Recognition of a KTSC domain-containing protein by a minibinder

The target, a KTSC domain-containing protein from Loccivirinae, possibly represented by a single domain: MVAIGERWKFDSAQVDFTIVSLDEEWAYYRMNWNEVQRQSWLNNPVTEYYIDGYGGSYAKTRYHDPDQICKVRLSSFENGNVVRSE

The starting binder, 91 residues long: MREEFSNEHIDLVVEPEGDEVVVRAIVYKPEGKEELEFIYPIDTFINRFDVVMRVIKRVLREALSFLPKSVVEEILEKIERVLRRFKRELQ

Predicted starting complex, target first:
Amino acid sequence: MVAIGERWKFDSAQVDFTIVSLDEEWAYYRMNWNEVQRQSWLNNPVTEYYIDGYGGSYAKTRYHDPDQICKVRLSSFENGNVVRSE
Amino acid sequence: MREEFSNEHIDLVVEPEGDEVVVRAIVYKPEGKEELEFIYPIDTFINRFDVVMRVIKRVLREALSFLPKSVVEEILEKIERVLRRFKRELQ
Repeated sequence: MVAIGERWKFDSAQVDFTIVSLDEEWAYYRMNWNEVQRQSWLNNPVTEYYIDGYGGSYAKTRYHDPDQICKVRLSSFENGNVVRSE
Repeated sequence: MREEFSNEHIDLVVEPEGDEVVVRAIVYKPEGKEELEFIYPIDTFINRFDVVMRVIKRVLREALSFLPKSVVEEILEKIERVLRRFKRELQ
């Protein structure tokens, strides 16, 4: 059903992705970000610290890699979570 | 003692470190990954679990917002079960 080179997207997303490889359980993909988006994400890493007012705290560390290979389960192509881009 | 949850979008672990509970997560976003670390005193994690869970869900919901809402809520429900299991193990 899904094949290498096809373009798909998460159901609610505006940016699609291209399938680069497959195995028995996973489709591996790369997002089709445009150049403006890619340029906005070259800053790495960024850490922000928060105190929650209840005696705890949390930190967020963001690493941007617009060329990364991502993965999604093949079942997501059958249940409507991932749809064809068009 | 340690509990975990993983799928294609998030790896999460909860474990004690000294007198604190630490929840660590890695969210795999389309633009890159985001690492999260929540730290609570053990007493707070146990006695104020509803507040702790509300904070963790809010932060994770934002981090997972690239996904459809139903998918996000399913993930958060599973994570809550994992954290409740860990809470029981502390007691």

The site centers on a target strand running from Ser57 to His64, with Asp52 and Tyr54 in the loop before it and Asp65 and Gln68 in the loop after. Other parts of the target contribute Phe10, Trp26, Met31, Trp33, Trp41, Arg73 and Asn81. All structures and outcomes here come from a prediction model rather than measurement, and real binding may differ.

Each mutant carries replacements in the binder and is compared with the current lead, the best design up to that point. The starting binder, the initial lead, cannot be placed on the target with confidence.

1. Gly32Lys is inferior by the score. It puts a long, positive side chain on a flexible loop residue. Neither version has a reliable placement on the target, so contacts offer no explanation.

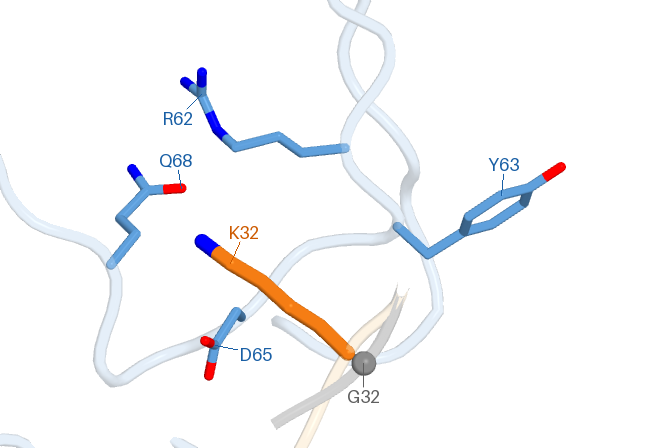
Gly32Lys near target Arg62, Tyr63, Asp65 and Gln68, with the old binder overlaid on the new, the old side chain in gray, the new in orange and target residues in blue. In every panel, a dashed line is a polar contact in that particular model; the description keeps to bonds found in a majority of the models.

2. Glu8Gln is predicted to weaken binding. This loop replacement preserves size and removes a negative charge. The complex is uncertain both before and after, so the loss cannot be traced to a particular partner.

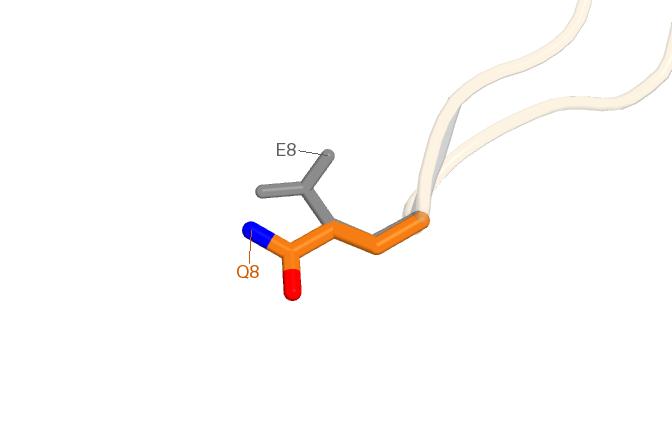
Glu8Gln, with the old binder overlaid on the new and no target residue near enough to draw.

3. Asp11Ser/Glu37Ala gives a predicted loss. Acidic residues in the binder's second and fourth strands become small and neutral. There is still no dependable binding mode, and the two effects cannot be separated.

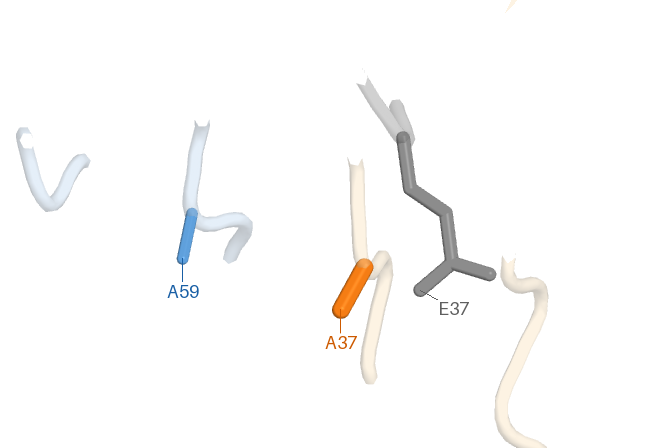
Glu37Ala beside target Ala59.

4. Thr44Ile is superior by the score and becomes the current lead. With isoleucine in its first helix, the binder now takes a defined position, in which its fourth strand pairs with the target's central strand. Ile44 itself only grazes target Tyr54. A nonpolar side chain may suit that aromatic neighbor or steady the helix, but so light a contact hardly explains the emergence of a whole interface.

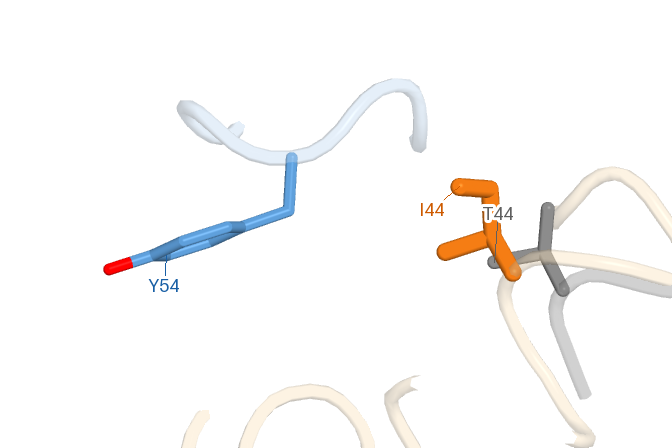
Thr44Ile beside target Tyr54.

5. Glu31Met is predicted to bind far worse. In the current lead, this loop glutamate lies against target Trp33, Trp41 and His64, and its backbone hydrogen-bonds to that of target Asp65. With methionine the placement becomes unreliable. Aromatic surroundings might seem to invite a hydrophobic residue, but the site apparently prefers glutamate's combination of length and polar tip.

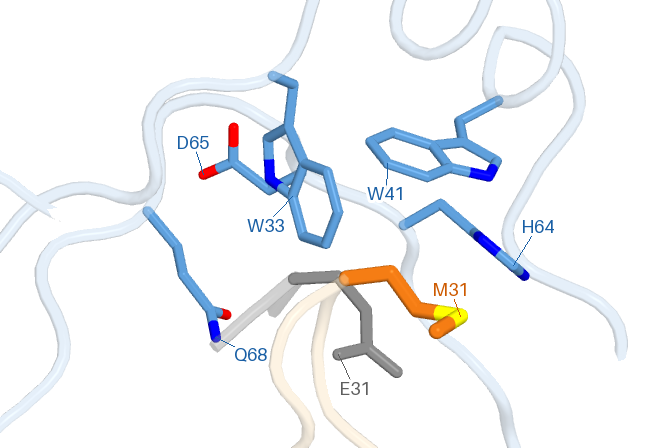
Glu31Met among target Trp33, Trp41, His64, Asp65 and Gln68.

6. Pro68Met leaves the score essentially unchanged and is not kept. The loop proline rests on target Phe10 and Asn81, whereas methionine only brushes target Asp11, Gly80 and Asn81. Binder Val71 loses its contact with Asn81, while binder Pro30 picks up Phe10. The changes may offset one another, or this edge may matter little.

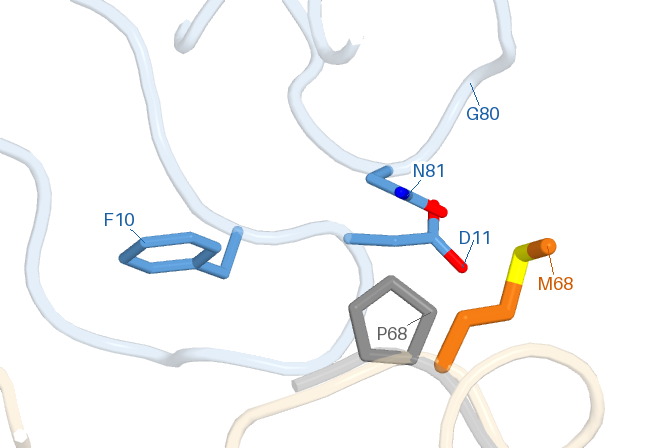
Pro68Met near target Phe10, Asp11, Gly80 and Asn81.

7. Glu8Pro brings a large predicted loss. In the current lead, binder Glu8 lies against target Trp26 and Arg73 and forms a salt bridge with the arginine. Proline cannot supply the charge and also restricts the loop backbone. The model no longer settles on a binding mode.

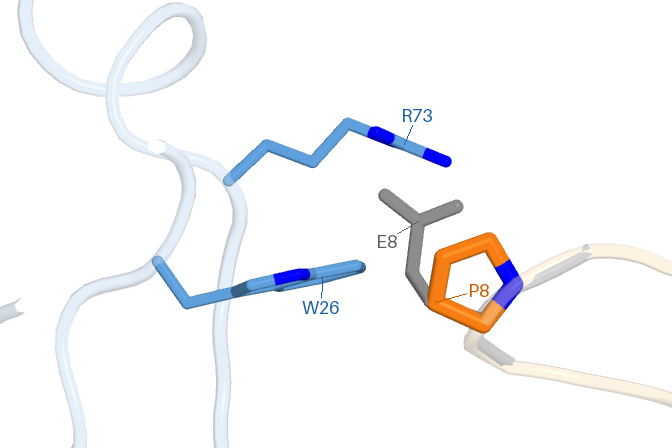
Glu8Pro overlaid on the current lead's complex, with target Trp26 and Arg73.

8. Glu8Met is likewise far inferior by the score, with no trustworthy placement. Methionine is long and flexible and could in principle cover target Trp26, so proline's rigidity is unlikely to be the whole story. Glutamine, proline and methionine all lack a negative charge, which points to the salt bridge with target Arg73, although glutamine was tried before the complex was defined.

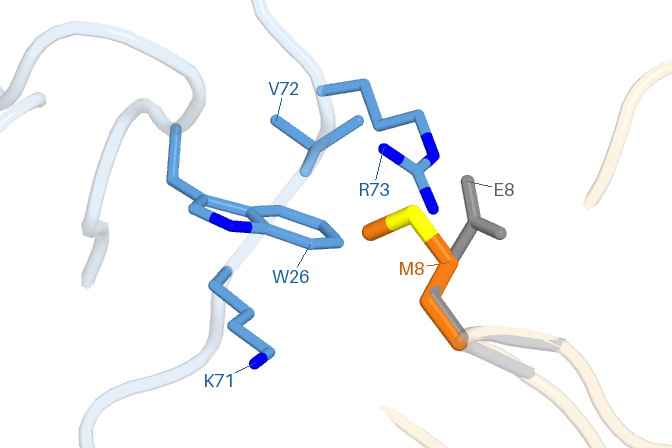
Glu8Met overlaid on the current lead's complex, with target Trp26, Lys71, Val72 and Arg73.

9. Ile39Gln is predicted to bind worse, and the complex becomes uncertain. Binder Ile39, in the fourth strand, makes a main-chain hydrogen bond with target Ser57. Glutamine has the same backbone groups, so the effect is probably indirect: branched, nonpolar isoleucine may be better at holding the strand in shape for pairing.

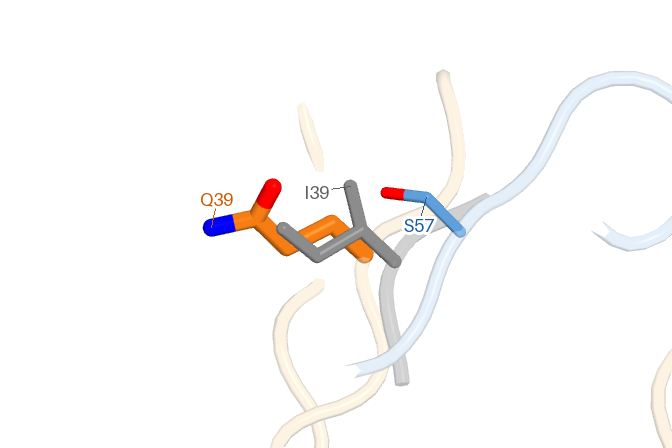
Ile39Gln beside target Ser57.

10. Glu37Asp is inferior by the score. Both residues pair with the backbone of target Ala59, and the charge is conserved, but nearby binder Glu34 loses contact with target Lys60. Aspartate is shorter and generally less suited to strands, so it may disturb the paired segment even while its own hydrogen bond survives.

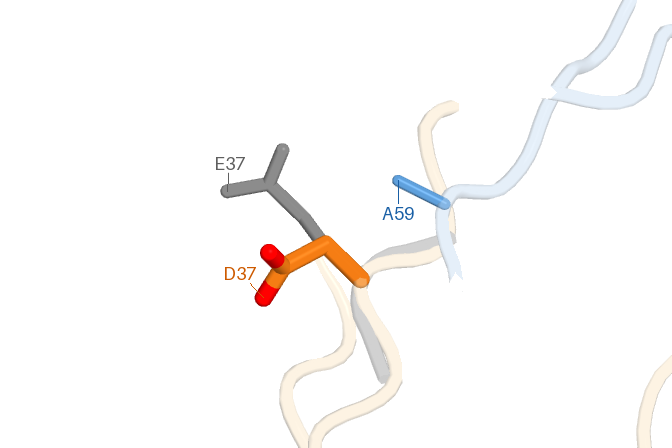
Glu37Asp beside target Ala59.

11. Lys33Leu is predicted to weaken binding greatly. Binder Lys33, at the start of the fourth strand, both pairs with the backbone of target Tyr63 and lies against that residue. Leucine leaves the binder without a convincing placement. A slender chain with a charged tip probably fits beside the tyrosine better than a branched hydrocarbon does.

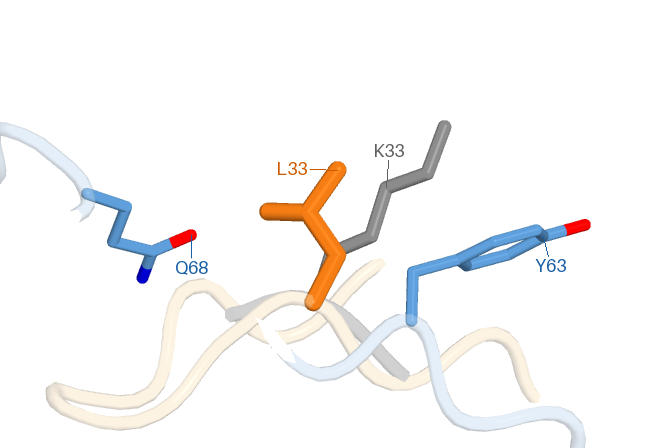
Lys33Leu near target Tyr63 and Gln68.

12. Pro30Glu produces a large predicted loss. The loop proline sits against target Met31 and Trp33, and its backbone hydrogen-bonds to target Gln68. With glutamate, confidence in the complex disappears. The likely reasons are that a charge is unwelcome on this nonpolar patch and that the loop loses the ring that stiffens it.

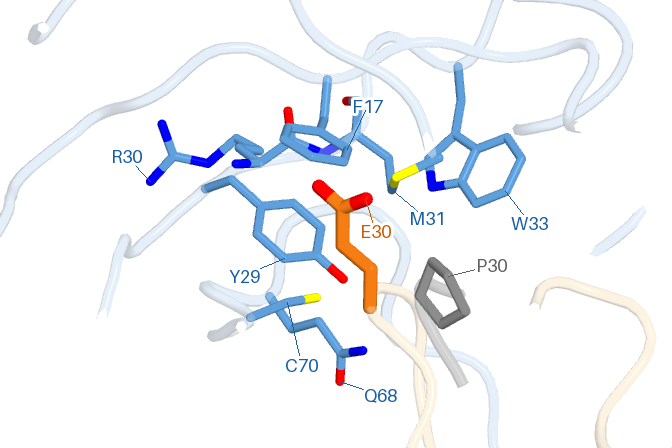
Pro30Glu overlaid on the current lead's complex, with target Tyr29, Met31, Trp33 and Gln68 among the residues drawn.

13. Lys33Phe/Glu35Trp is far inferior by the score. Both original strand residues contact target Tyr63, and their backbones pair with target Tyr63 and Thr61, respectively. The aromatic mutant has no reliable binding mode. Bulky rings may crowd the tyrosine, in keeping with the result for leucine at position 33, but neither replacement can be blamed individually.

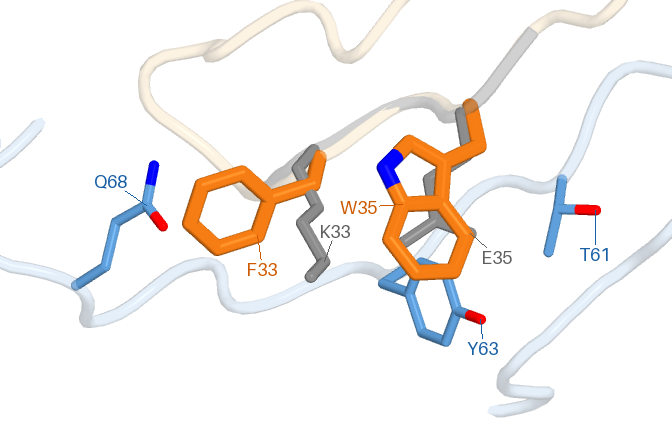
Lys33Phe/Glu35Trp overlaid on the current lead's complex, with target Thr61, Tyr63 and Gln68.

14. Phe66Trp is predicted to strengthen binding and is carried forward. Old and new loop residues both rest on target Phe10, and the larger indole plausibly covers that ring more fully. Binder Val71 loses contact with target Asn81, as it did in mutant 6, again with no net penalty.

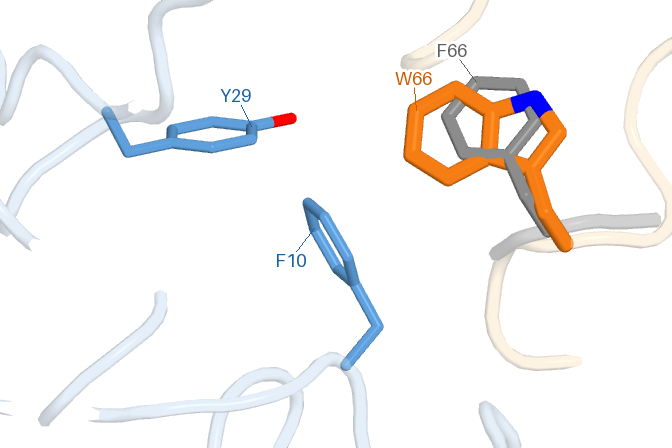
Phe66Trp near target Phe10 and Tyr29.

15. Lys29Phe is predicted to bind much worse. The loop lysine lies close to the like charge of target Arg62; phenylalanine removes that apparent repulsion, contacts the arginine and keeps the backbone hydrogen bond to target Gln68. Elsewhere, however, binder Gly32 replaces binder Pro30 as a partner of Gln68, binder Glu62 loses its salt bridge to target Lys60, and binder Trp66 leaves target Phe10. The ring seems to improve its own surroundings at the cost of shifting the wider interface.

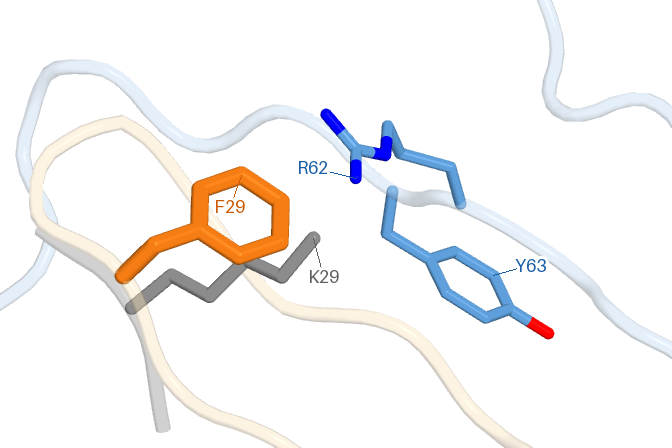
Lys29Phe near target Arg62 and Tyr63.

16. Glu31Asp gives a large predicted loss. Aspartate keeps the contacts with target Trp33 and Trp41 and the backbone pairing with target Asp65, and even adds hydrogen bonding to target His64. Yet the bond to target Gln68 again passes from binder Pro30 to Gly32, and binder Glu34 loses its contact with target Lys60 and its salt bridge to target Arg62. The shorter side chain may pull the loop out of position. Taken with methionine, this suggests that both reach and charge matter here.

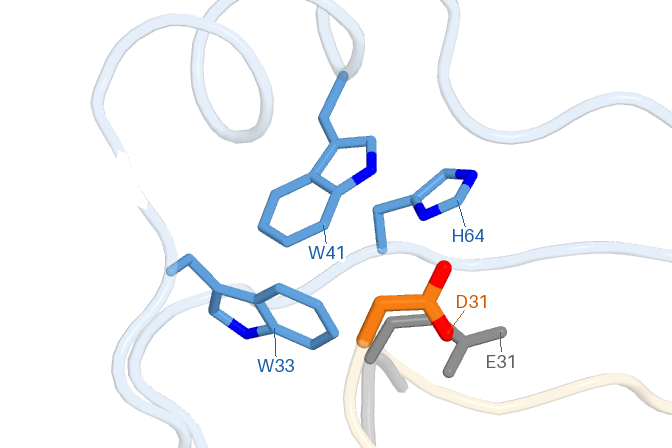
Glu31Asp among target Trp33, Trp41 and His64.

17. Val55Glu is predicted to weaken binding sharply, and the complex is no longer defined. Binder Val55, in the second helix, nestles against target Asp52, Tyr54 and Tyr58. Glutamate would bring a negative charge between aromatic rings and next to another carboxylate, probably incurring both desolvation and repulsion.

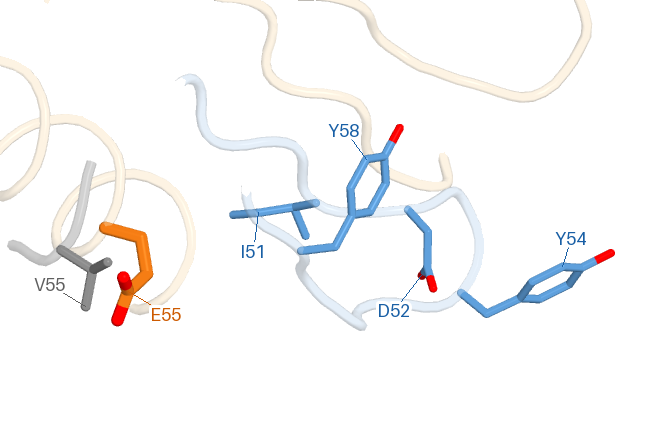
Val55Glu among target Ile51, Asp52, Tyr54 and Tyr58.

18. Leu67Glu/Ile79Val yields a predicted gain and becomes the current lead. Loop residue Leu67 touched target Phe10, whereas Glu67 has no persistent target contact; nor does either residue at position 79, in the third helix. Binder Trp66 now extends to target Met31 and Trp33, which may account for the gain, though the responsible replacement is not isolated. Binder Pro68 leaves target Asn81, and binder Glu34 gives up its Lys60 contact and Arg62 salt bridge. Those Glu34 losses alone are therefore unlikely to explain mutants 10 and 16.

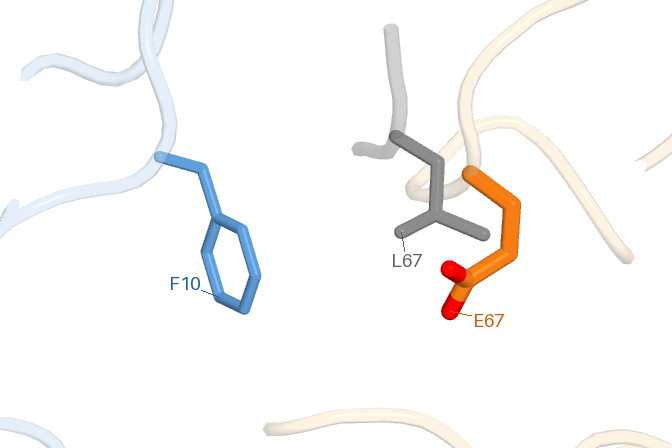
Leu67Glu beside target Phe10.

19. Glu34Asp/Glu37Ile is much inferior by the score. In the fourth strand, binder Glu34 lies against target Arg62, while the shorter Asp34 only skims target Lys60, Thr61 and Arg62. Ile37 retains backbone pairing with target Ala59. Binder Glu35 loses its hydrogen bond and packing with target Tyr63, and binder Glu62 its salt bridge to target Lys60. The interface appears to loosen along the strand, but either replacement could be the cause.

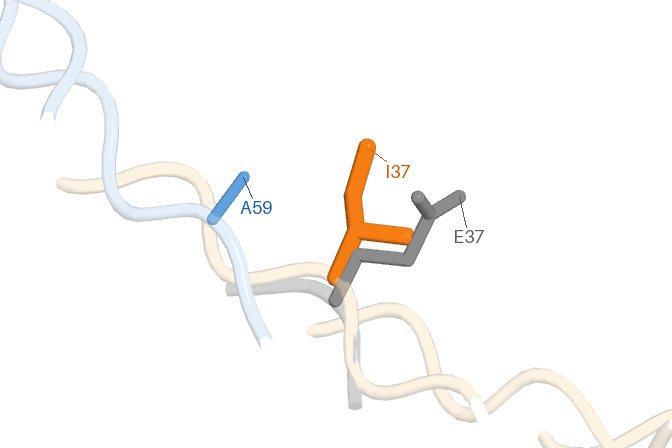
Glu37Ile beside target Ala59.

The best design overall is mutant 18, which carries Thr44Ile/Phe66Trp/Leu67Glu/Ile79Val. It is far superior to the start by the score, and its interface is predicted with confidence.

Its sequence: MREEFSNEHIDLVVEPEGDEVVVRAIVYKPEGKEELEFIYPIDIFINRFDVVMRVIKRVLREALSWEPKSVVEEILEKVERVLRRFKRELQ

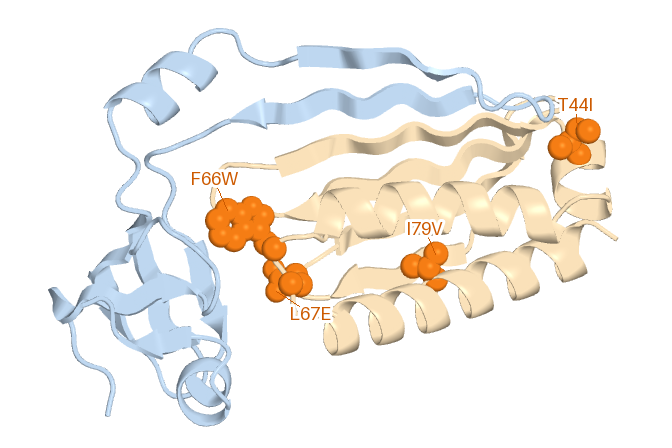
The whole final complex, with the target in pale blue, the binder in pale orange and side chains that differ from the start as orange spheres.

The predictions favor a binder that extends the target's sheet, with the backbones of binder residues 33, 35, 37 and 39 paired to target Tyr63, Thr61, Ala59 and Ser57. Side chains matter even along this backbone interface. Slender Lys33 and Glu35 suit target Tyr63, glutamate is preferred to aspartate at 37, and isoleucine to glutamine at 39. The preceding loop favors Lys29, rigid Pro30 against target Met31 and Trp33, and full-length Glu31 against target Trp33, Trp41 and His64.

Around this core, the model favors an acid at binder position 8 for target Arg73, a small nonpolar residue at 55 against target Asp52 and Tyr58, and a large aromatic at 66 spanning target Phe10, Met31 and Trp33. Ile44 is favored too, although it has no steady contact in the final complex. Binder Phe38 and Val59 on target Tyr58, Val51 on target Tyr54, Tyr40 bonded to target Asp52 and Glu62 paired with target Lys60 add to the interface, but were never varied.

The predictions discourage charge at binder positions 30 and 55, shortening the glutamates at 31 and 37, and placing hydrophobic residues at 8, 29, 31 or 33 merely because the target offers aromatic rings nearby. A new local contact is not expected to help if it unsettles the loop and strand that hold the binder in place.